# Side-chain swaps in a nanobody against a peptidase inhibitor family I36 protein

The target is a peptidase inhibitor family I36 protein from Streptomycetaceae, possibly just one domain of it.

Target sequence: MKSRFVRAAGVAALAAGLLTVPAYAVPTVQTADLAADTYLTNGQGTGSCPSGRLCLYRDANYNGGGSAPMLVTRSNVSYLGAYNFNDAASSYYNNTNLPAVLYEHADYAGGQLAIRSWGYGNLDSSWNDKASSLQFFS

Starting nanobody, numbered sequentially along the chain: QVQLVESGGGLVQPGGSLRLSCAASGFTFSDYIMNWYRQVPGQGLEWVTSIKSDGTIYYADSVKGRFTVSRDNPKSTVSLQMNSLKPEDTGVYYCMALNRLRGGKLHWGQGTQVTVSS

The predicted pose of the binder on its target:
């Protein structure tokens, strides 16, 4: 099991016309739409990851130092930056029966990290650039 | 049934070379991205390289310039030429197949041991 946290977005994903998002997304977490396939919330520990979901945690050890941002998904995510979670993950818990692959670039490209069904771990420092997409497999 | 069978592992001295092969059956090979992963002793699985059916290739930074992946779609094989081997390359090398276009099928081989030691 390995972990790594990389710094957040810096790319044109926050296009010049809509620059207000990154700072505001982090400090203001509205009531998440828990019915959504993918959402950002706060959580701590593997117990905070709902059954049938894969969770990406901002901090190592599943936000072990305290409740912190956690991306929750049950579907493929072609761009984590759409949820203000690009380059943010430091640990993961796959609370599903499906394997997944975390990708370095958007649209399932670049380097990979394989995540087994029920798999968990920390991302190592080699993921410093960013984790940008995630895909489930059968 | 799907099978991925790795071969070509062995013991080699630092600076040496090995060529791994993965023979695939039970699926439409040209629909799949083929990958090599390795399990390094005391560490988790590490992605090594990917090759798409269109020939697009990605390498982990740790192997760029030393390893070369290739595939032969008619023969349903993927190969990994490993040159300038280092002790850090020691591990069990797994072939892995991904088909993100057909409901996300993922298949693992059983692995082949590579040991780089003087």
């Amino acid at each position: 099991m390995k972990s790594r946290f990389v710094r957040a977005a810096g790319v044109a994903a926050l296009a010049a016309g809509l620059l207000t998002v990154p700072a505001y997304a982090v400090p203001t977490v509205q009531t998440a739409d828990l019915a959504a396939d993918t959402y950002l919330t706060n959580g701590q520990g593997t117990g905070s990851c709902p059954s049938g979901r894969l969770c990406l945690y901002r901090d190592a050890n599943y936000n072990g130092g305290g409740s912190a941002p956690m991306l929750v998904t049950r579907s493929n995510v072609s761009y984590l930056g759409a949820y203000n979670f690009n380059d943010a993950a430091s640990s993961y818990y796959n609370n599903t029966n499906l394997p997944a692959v975390l990708y370095e670039h958007a649209d399932y490209a670049g380097g990979q990290l394989a995540i087994r069904s029920w798999g968990y771990g920390n991302l190592d420092s080699s993921w410093n650039d960013k984790a940008s997409s995630l895909q489930f497999f059968s | 049934q799907v099978q991925l069978v790795e071969s070509g592992g062995g013991l080699v001295q630092p600076g040496g070379s090995l060529r791994l092969s993965c023979a695939a059956s039970g699926f439409t090979f040209s629909d799949y991205i083929m990958n090599w992963y390795r399990q390094v002793p005391g560490q988790g699985l590490e992605w090594v390289t990917s090759i798409k059916s269109d020939g697009t290739i990605y390498y982990a930074d740790s192997v760029k310039g030393r390893f070369t992946v290739s595939r032969d779609n008619p023969k349903s094989t993927v190969s990994l030429q490993m040159n300038s081997l280092k002790p850090e390359d020691t591990g069990v090398y797994y072939c892995m197949a991904l088909n993100r276009l057909r409901g996300g099928k993922l298949h693992w081989g059983q692995g082949t041991q590579v040991t780089v030691s003087s």

Every structure and outcome here comes from comparing computed models, and none is measured.

Round 1. Swapping the binder's arginine 100 to proline, in CDR3, raises predicted binding sharply. Arg100 rests against target Tyr108 and Gln135, whereas Pro100 hydrogen-bonds to Gln135 through its backbone. Proline restricts backbone motion, so it may hold the loop in a shape that suits this bond. This variant becomes the current lead.

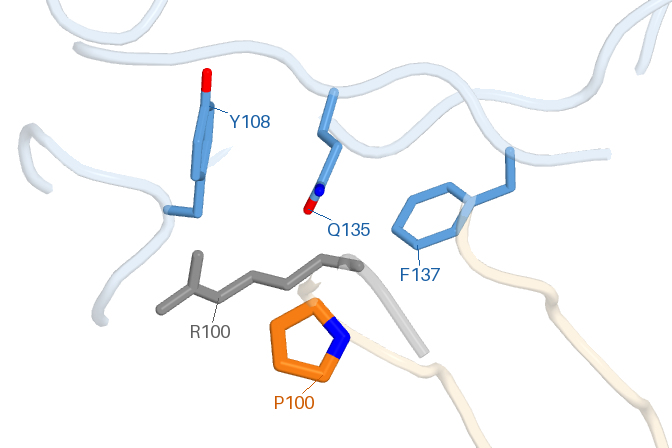
Arginine 100 to proline near target Tyr108, Gln135 and Phe137, with the old side chain gray, the new one orange and target residues blue. Each close-up shows one of several predicted models, with close polar atoms joined by dashes; the description keeps to bonds found in a majority of the models.

Round 2. With leucine 101 changed to aspartate in CDR3, the binder is predicted to bind far more weakly than the current lead. Leu101 only grazes target Gln135, and Asp101 makes no lasting contact. So small a loss does not explain so large a drop. Leucine stays.

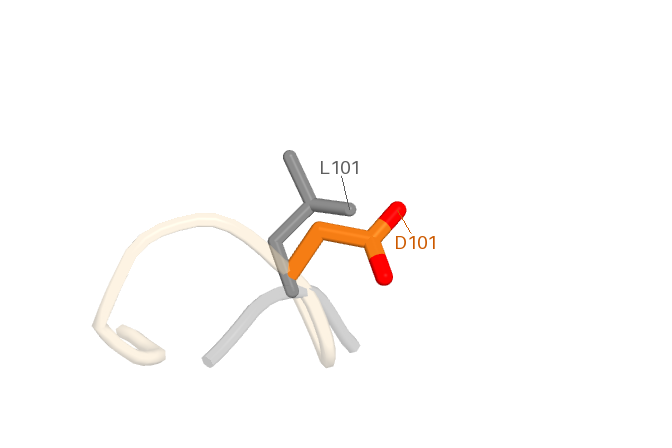
Leucine 101 to aspartate, with no target residue close enough to be drawn.

Round 3. When the swap of CDR3 leucine 98 to lysine is modeled, the complex is strongly destabilized. Leu98 lies against target Phe137. Lysine keeps that contact, reaches target Tyr103 and hydrogen-bonds to target Gln112, while binder Leu106 gains a backbone bond with target Ser138. The cost of placing a charge among aromatic rings probably outweighs these additions. Leucine is retained.

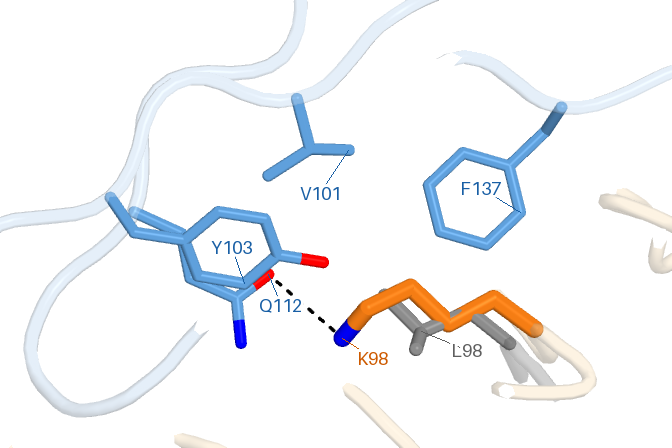
Leucine 98 to lysine, with target Val101, Tyr103, Gln112 and Phe137.

Round 4. The proline 100 to glutamate variant is judged far worse than the current lead in predicted binding. The backbone bond to target Gln135 disappears, Glu100 hardly reaches that residue, and the binder shifts on the target. Flexible side chains of either charge now trail proline here, which suggests that loop shape matters. Pro100 stays.

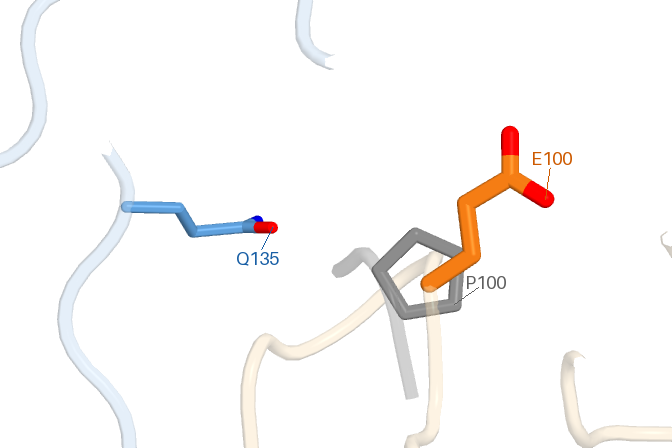
Proline 100 to glutamate, with target Gln135.

Round 5. Changing tyrosine 58 to serine in CDR2 lowers predicted binding. The tyrosine lies against target Gly110, where the lack of a side chain lets a flat ring approach the backbone. Serine is too short to keep the contact, and a new backbone bond between binder Leu106 and target Ser138 evidently does not compensate. Tyrosine remains.

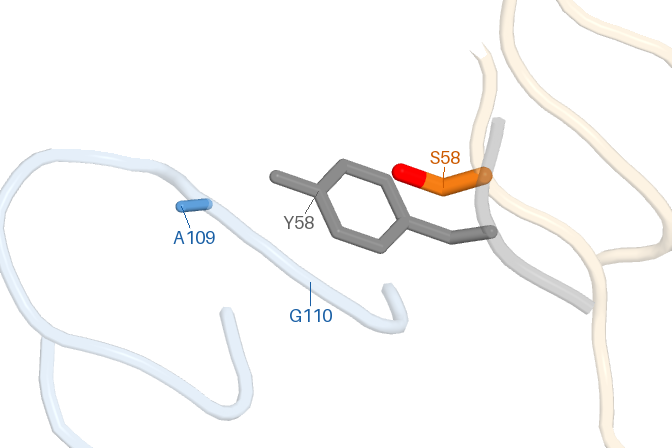
Tyrosine 58 to serine, with target Ala109 and Gly110.

Round 6. Carrying tyrosine 58 to asparagine, the binder is severely impaired in predicted binding. It cannot be placed reliably on the target, so its contacts are uncertain. A small polar amide is plausibly a poor replacement for a broad ring over target Gly110. The current lead stands.

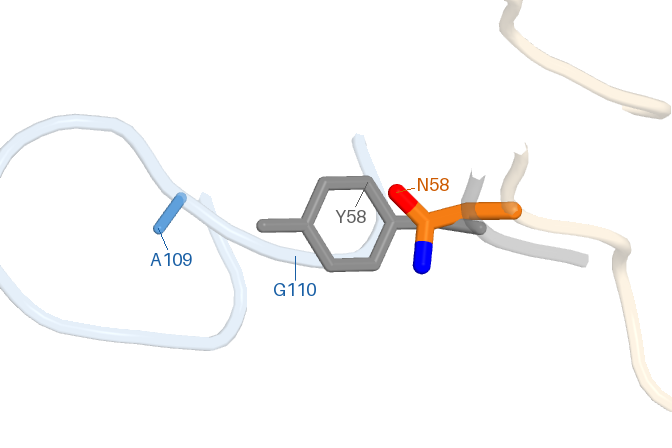
Tyrosine 58 to asparagine, with target Ala109 and Gly110.

Round 7. Modeling tyrosine 58 to histidine greatly destabilizes the complex. Again no dependable binding arrangement emerges. Histidine is aromatic but smaller and more polar, so all three replacements point to a need for tyrosine's larger surface at target Gly110. Tyr58 is kept.

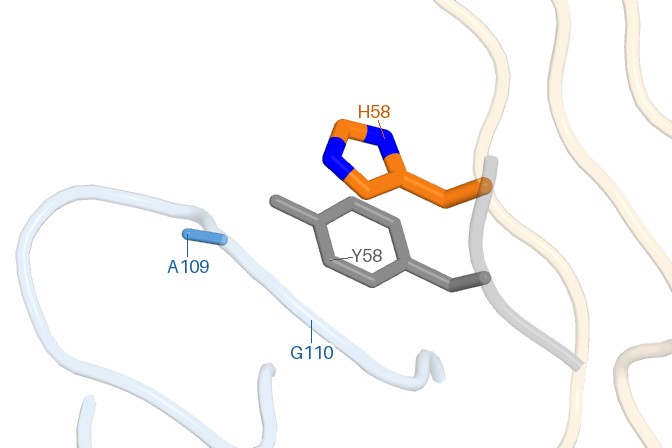
Tyrosine 58 to histidine, with target Ala109 and Gly110.

Round 8. The lysine 105 to histidine variant, altered in CDR3, is predicted to bind much worse than the current lead. Lys105 only brushes target Phe137 and Ser138, while histidine forms a hydrogen bond to Ser138. The contacts do not account for the result, a reminder that an extra bond need not help. Lysine stays.

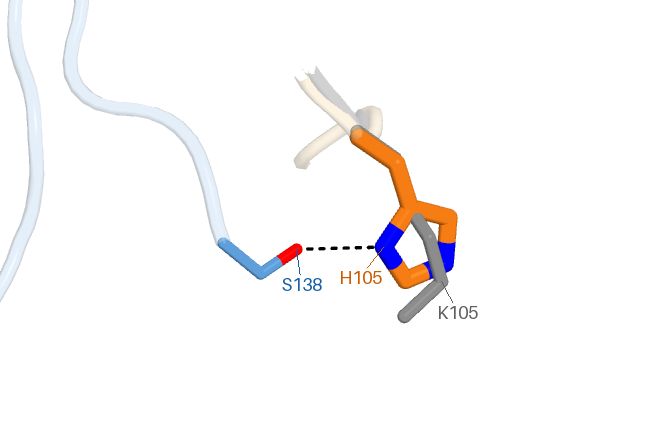
Lysine 105 to histidine, with target Ser138.

Round 9. Swapping isoleucine 33 to valine in CDR1 raises predicted binding. Ile33 has no consistent contact with the target, and Val33, one carbon smaller, lightly touches target Gln112. That touch explains little, though the smaller side chain may ease the fit around Gln112. Val33 joins Pro100 in the current lead.

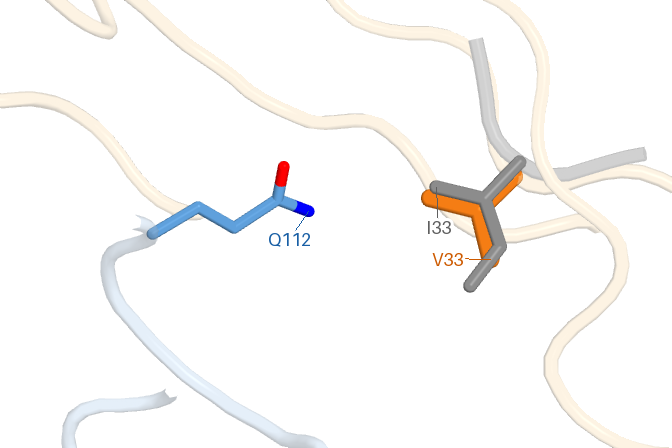
Isoleucine 33 to valine, with target Gln112.

Round 10. With serine 50 changed to isoleucine in CDR2, the binder is expected to bind far more weakly. Ser50 hydrogen-bonds to target Gln112, as do binder Asn35 and Tyr37. The variant has no trustworthy placement, but isoleucine's side chain cannot make that bond and may crowd the site. Serine remains.

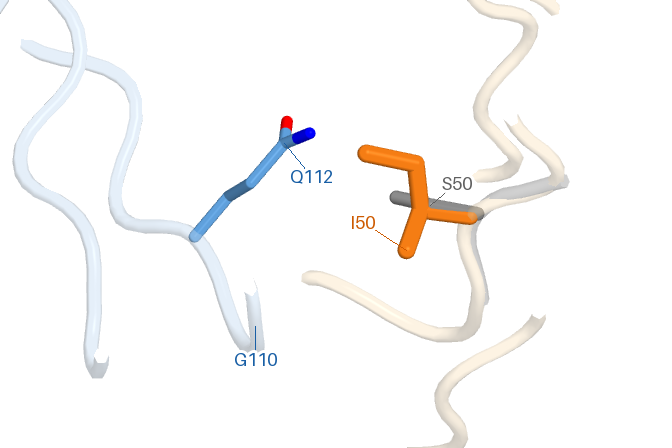
Serine 50 to isoleucine, with the variant laid onto the earlier design's pose beside target Gly110 and Gln112.

Round 11. When CDR3 glycine 104 to phenylalanine is modeled, the complex is greatly destabilized. Gly104 uses its backbone to hydrogen-bond with target Ser138, including a backbone-to-backbone link. Phe104 loses this bonding and only skims target Asn76, Gln135, Phe136 and Ser138. The loop seems to accommodate a bulky side chain poorly here, and glycine stays.

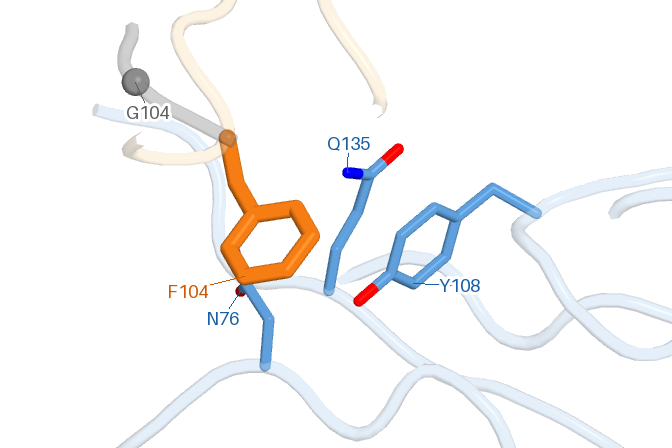
Glycine 104 to phenylalanine, with the old binder laid onto the new pose beside target Asn76, Tyr108 and Gln135.

Round 12. The lysine 52 to tyrosine variant, altered in CDR2, is judged better in predicted binding. Lys52 makes no stable contact, whereas Tyr52 hydrogen-bonds to the backbone of target Tyr108. Elsewhere, binder Tyr58 meets target His105, binder Pro100 meets target Tyr108, and the backbone of binder Asn99 bonds to target Gln135. The ring may help seat the binder more closely. The current lead now carries Val33, Tyr52 and Pro100.

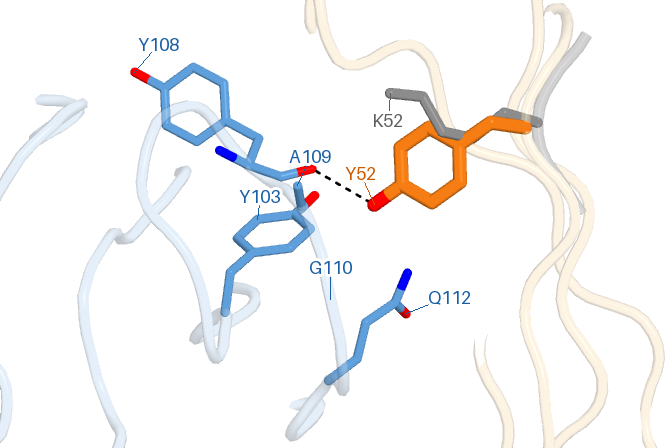
Lysine 52 to tyrosine, with target Tyr103, Tyr108, Ala109, Gly110 and Gln112.

Round 13. Changing glycine 104 to leucine lowers predicted binding. The backbone bonds to target Ser138 survive, but binder Asn99 loses its bond to target Gln135, and binder Leu106 loses contact with target Pro99 and Val101. As with phenylalanine, added bulk appears to disturb CDR3, this time at neighboring positions. Gly104 is retained.

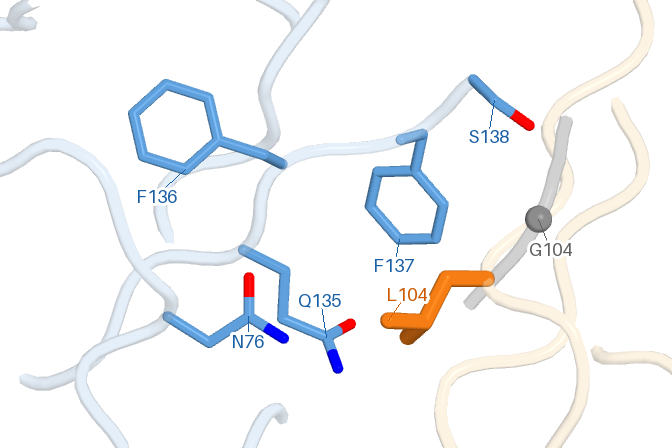
Glycine 104 to leucine, with target Asn76, Gln135, Phe136, Phe137 and Ser138.

Round 14. Carrying tyrosine 52 to histidine, the binder is essentially unchanged in predicted binding. His52 merely grazes target Tyr108, and the contacts of binder Asn99 with target Gln135 and binder Pro100 with target Tyr108 are lost. Tyrosine's hydrogen bond therefore seems dispensable, and having a ring here may matter more. The current lead keeps Tyr52.

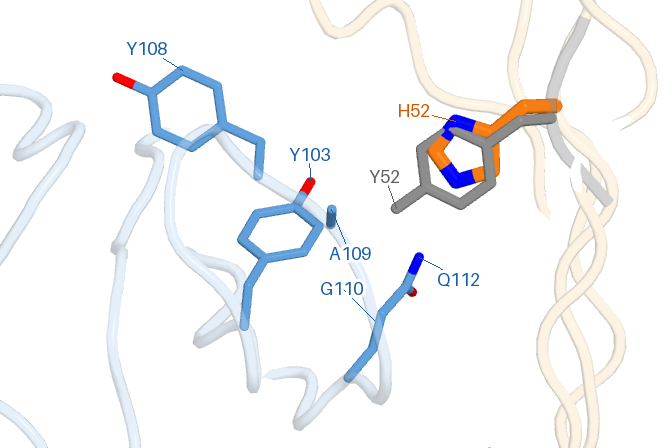
Tyrosine 52 to histidine, with target Tyr103, Tyr108, Ala109, Gly110 and Gln112.

Round 15. Modeling serine 50 to valine destabilizes the complex. Val50 only brushes target Gly110 and Gln112, and the serine's hydrogen bond is gone. Binder Tyr37 switches its bond from Gln112 to the backbone of target Ala114, while binder Tyr52 gains bonds to Gln112 and the Gly110 backbone. Binder Asn99 and Pro100 lose their contacts with target Gln135 and Tyr108, respectively. The rearranged network appears to be a poorer substitute, so Ser50 stays.

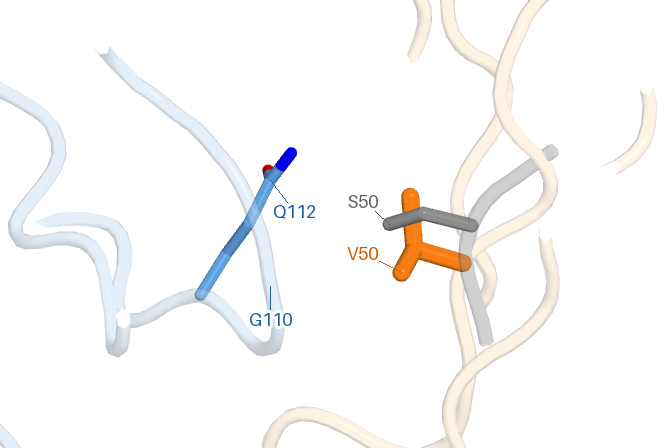
Serine 50 to valine, with target Gly110 and Gln112.

Round 16. The serine 50 to glutamate variant is judged far worse than the current lead in predicted binding. Its position on the target is unresolved. Glutamate can accept hydrogen bonds but is long and charged, so together with isoleucine and valine it suggests that the site beside target Gln112 needs something both small and polar. Serine is kept.

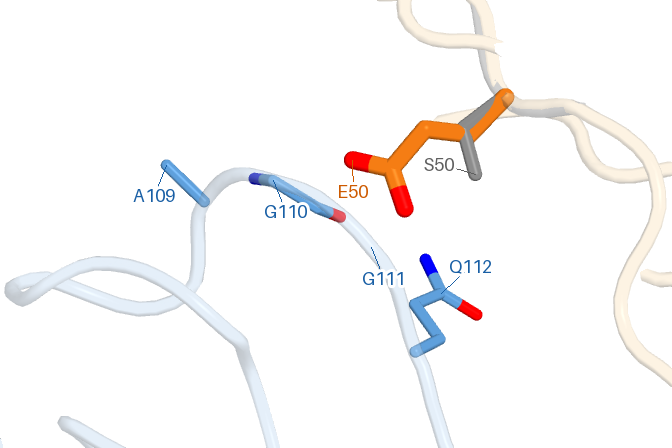
Serine 50 to glutamate, with the variant laid onto the earlier design's pose beside target Ala109, Gly110, Gly111 and Gln112.

The best design overall carries isoleucine 33 to valine, lysine 52 to tyrosine and arginine 100 to proline. It is predicted to bind far better than the starting nanobody, and its interface is modeled with confidence.

Final sequence: QVQLVESGGGLVQPGGSLRLSCAASGFTFSDYVMNWYRQVPGQGLEWVTSIYSDGTIYYADSVKGRFTVSRDNPKSTVSLQMNSLKPEDTGVYYCMALNPLRGGKLHWGQGTQVTVSS

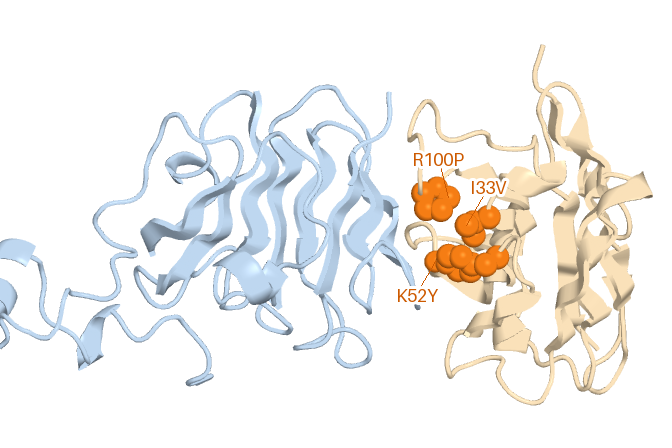
The whole final complex, with the target pale blue, the binder pale orange and the side chains that differ from the start as orange spheres.

Against this target, the predictions favor a polar network around target Gln112, supplied by binder Asn35, Tyr37 and a small Ser50. Aromatic residues surround it: binder Trp47 covers target Gly111 and Gln112, binder Tyr37 and Trp108 meet target Ala114, and binder Tyr58 lies against target His105 and Gly110. Of these, only positions 50 and 58 are tested by swaps. Nearby, the models prefer valine to isoleucine at binder position 33, and tyrosine or histidine suits position 52, beside target Tyr108.

In CDR3, the predictions favor a rigid Pro100 and a minimal Gly104, whose backbones bond to target Gln135 and Ser138, respectively. Hydrophobic Leu98 and Leu106 cover target Phe137, with Leu106 also reaching target Pro99 and Val101.

On the binder, they disfavor larger side chains at 50 and 104, smaller polar ones at 58, the charged residues tried at 98, 100 and 101, and histidine at 105. Added hydrogen bonds alone are a poor guide to predicted binding here.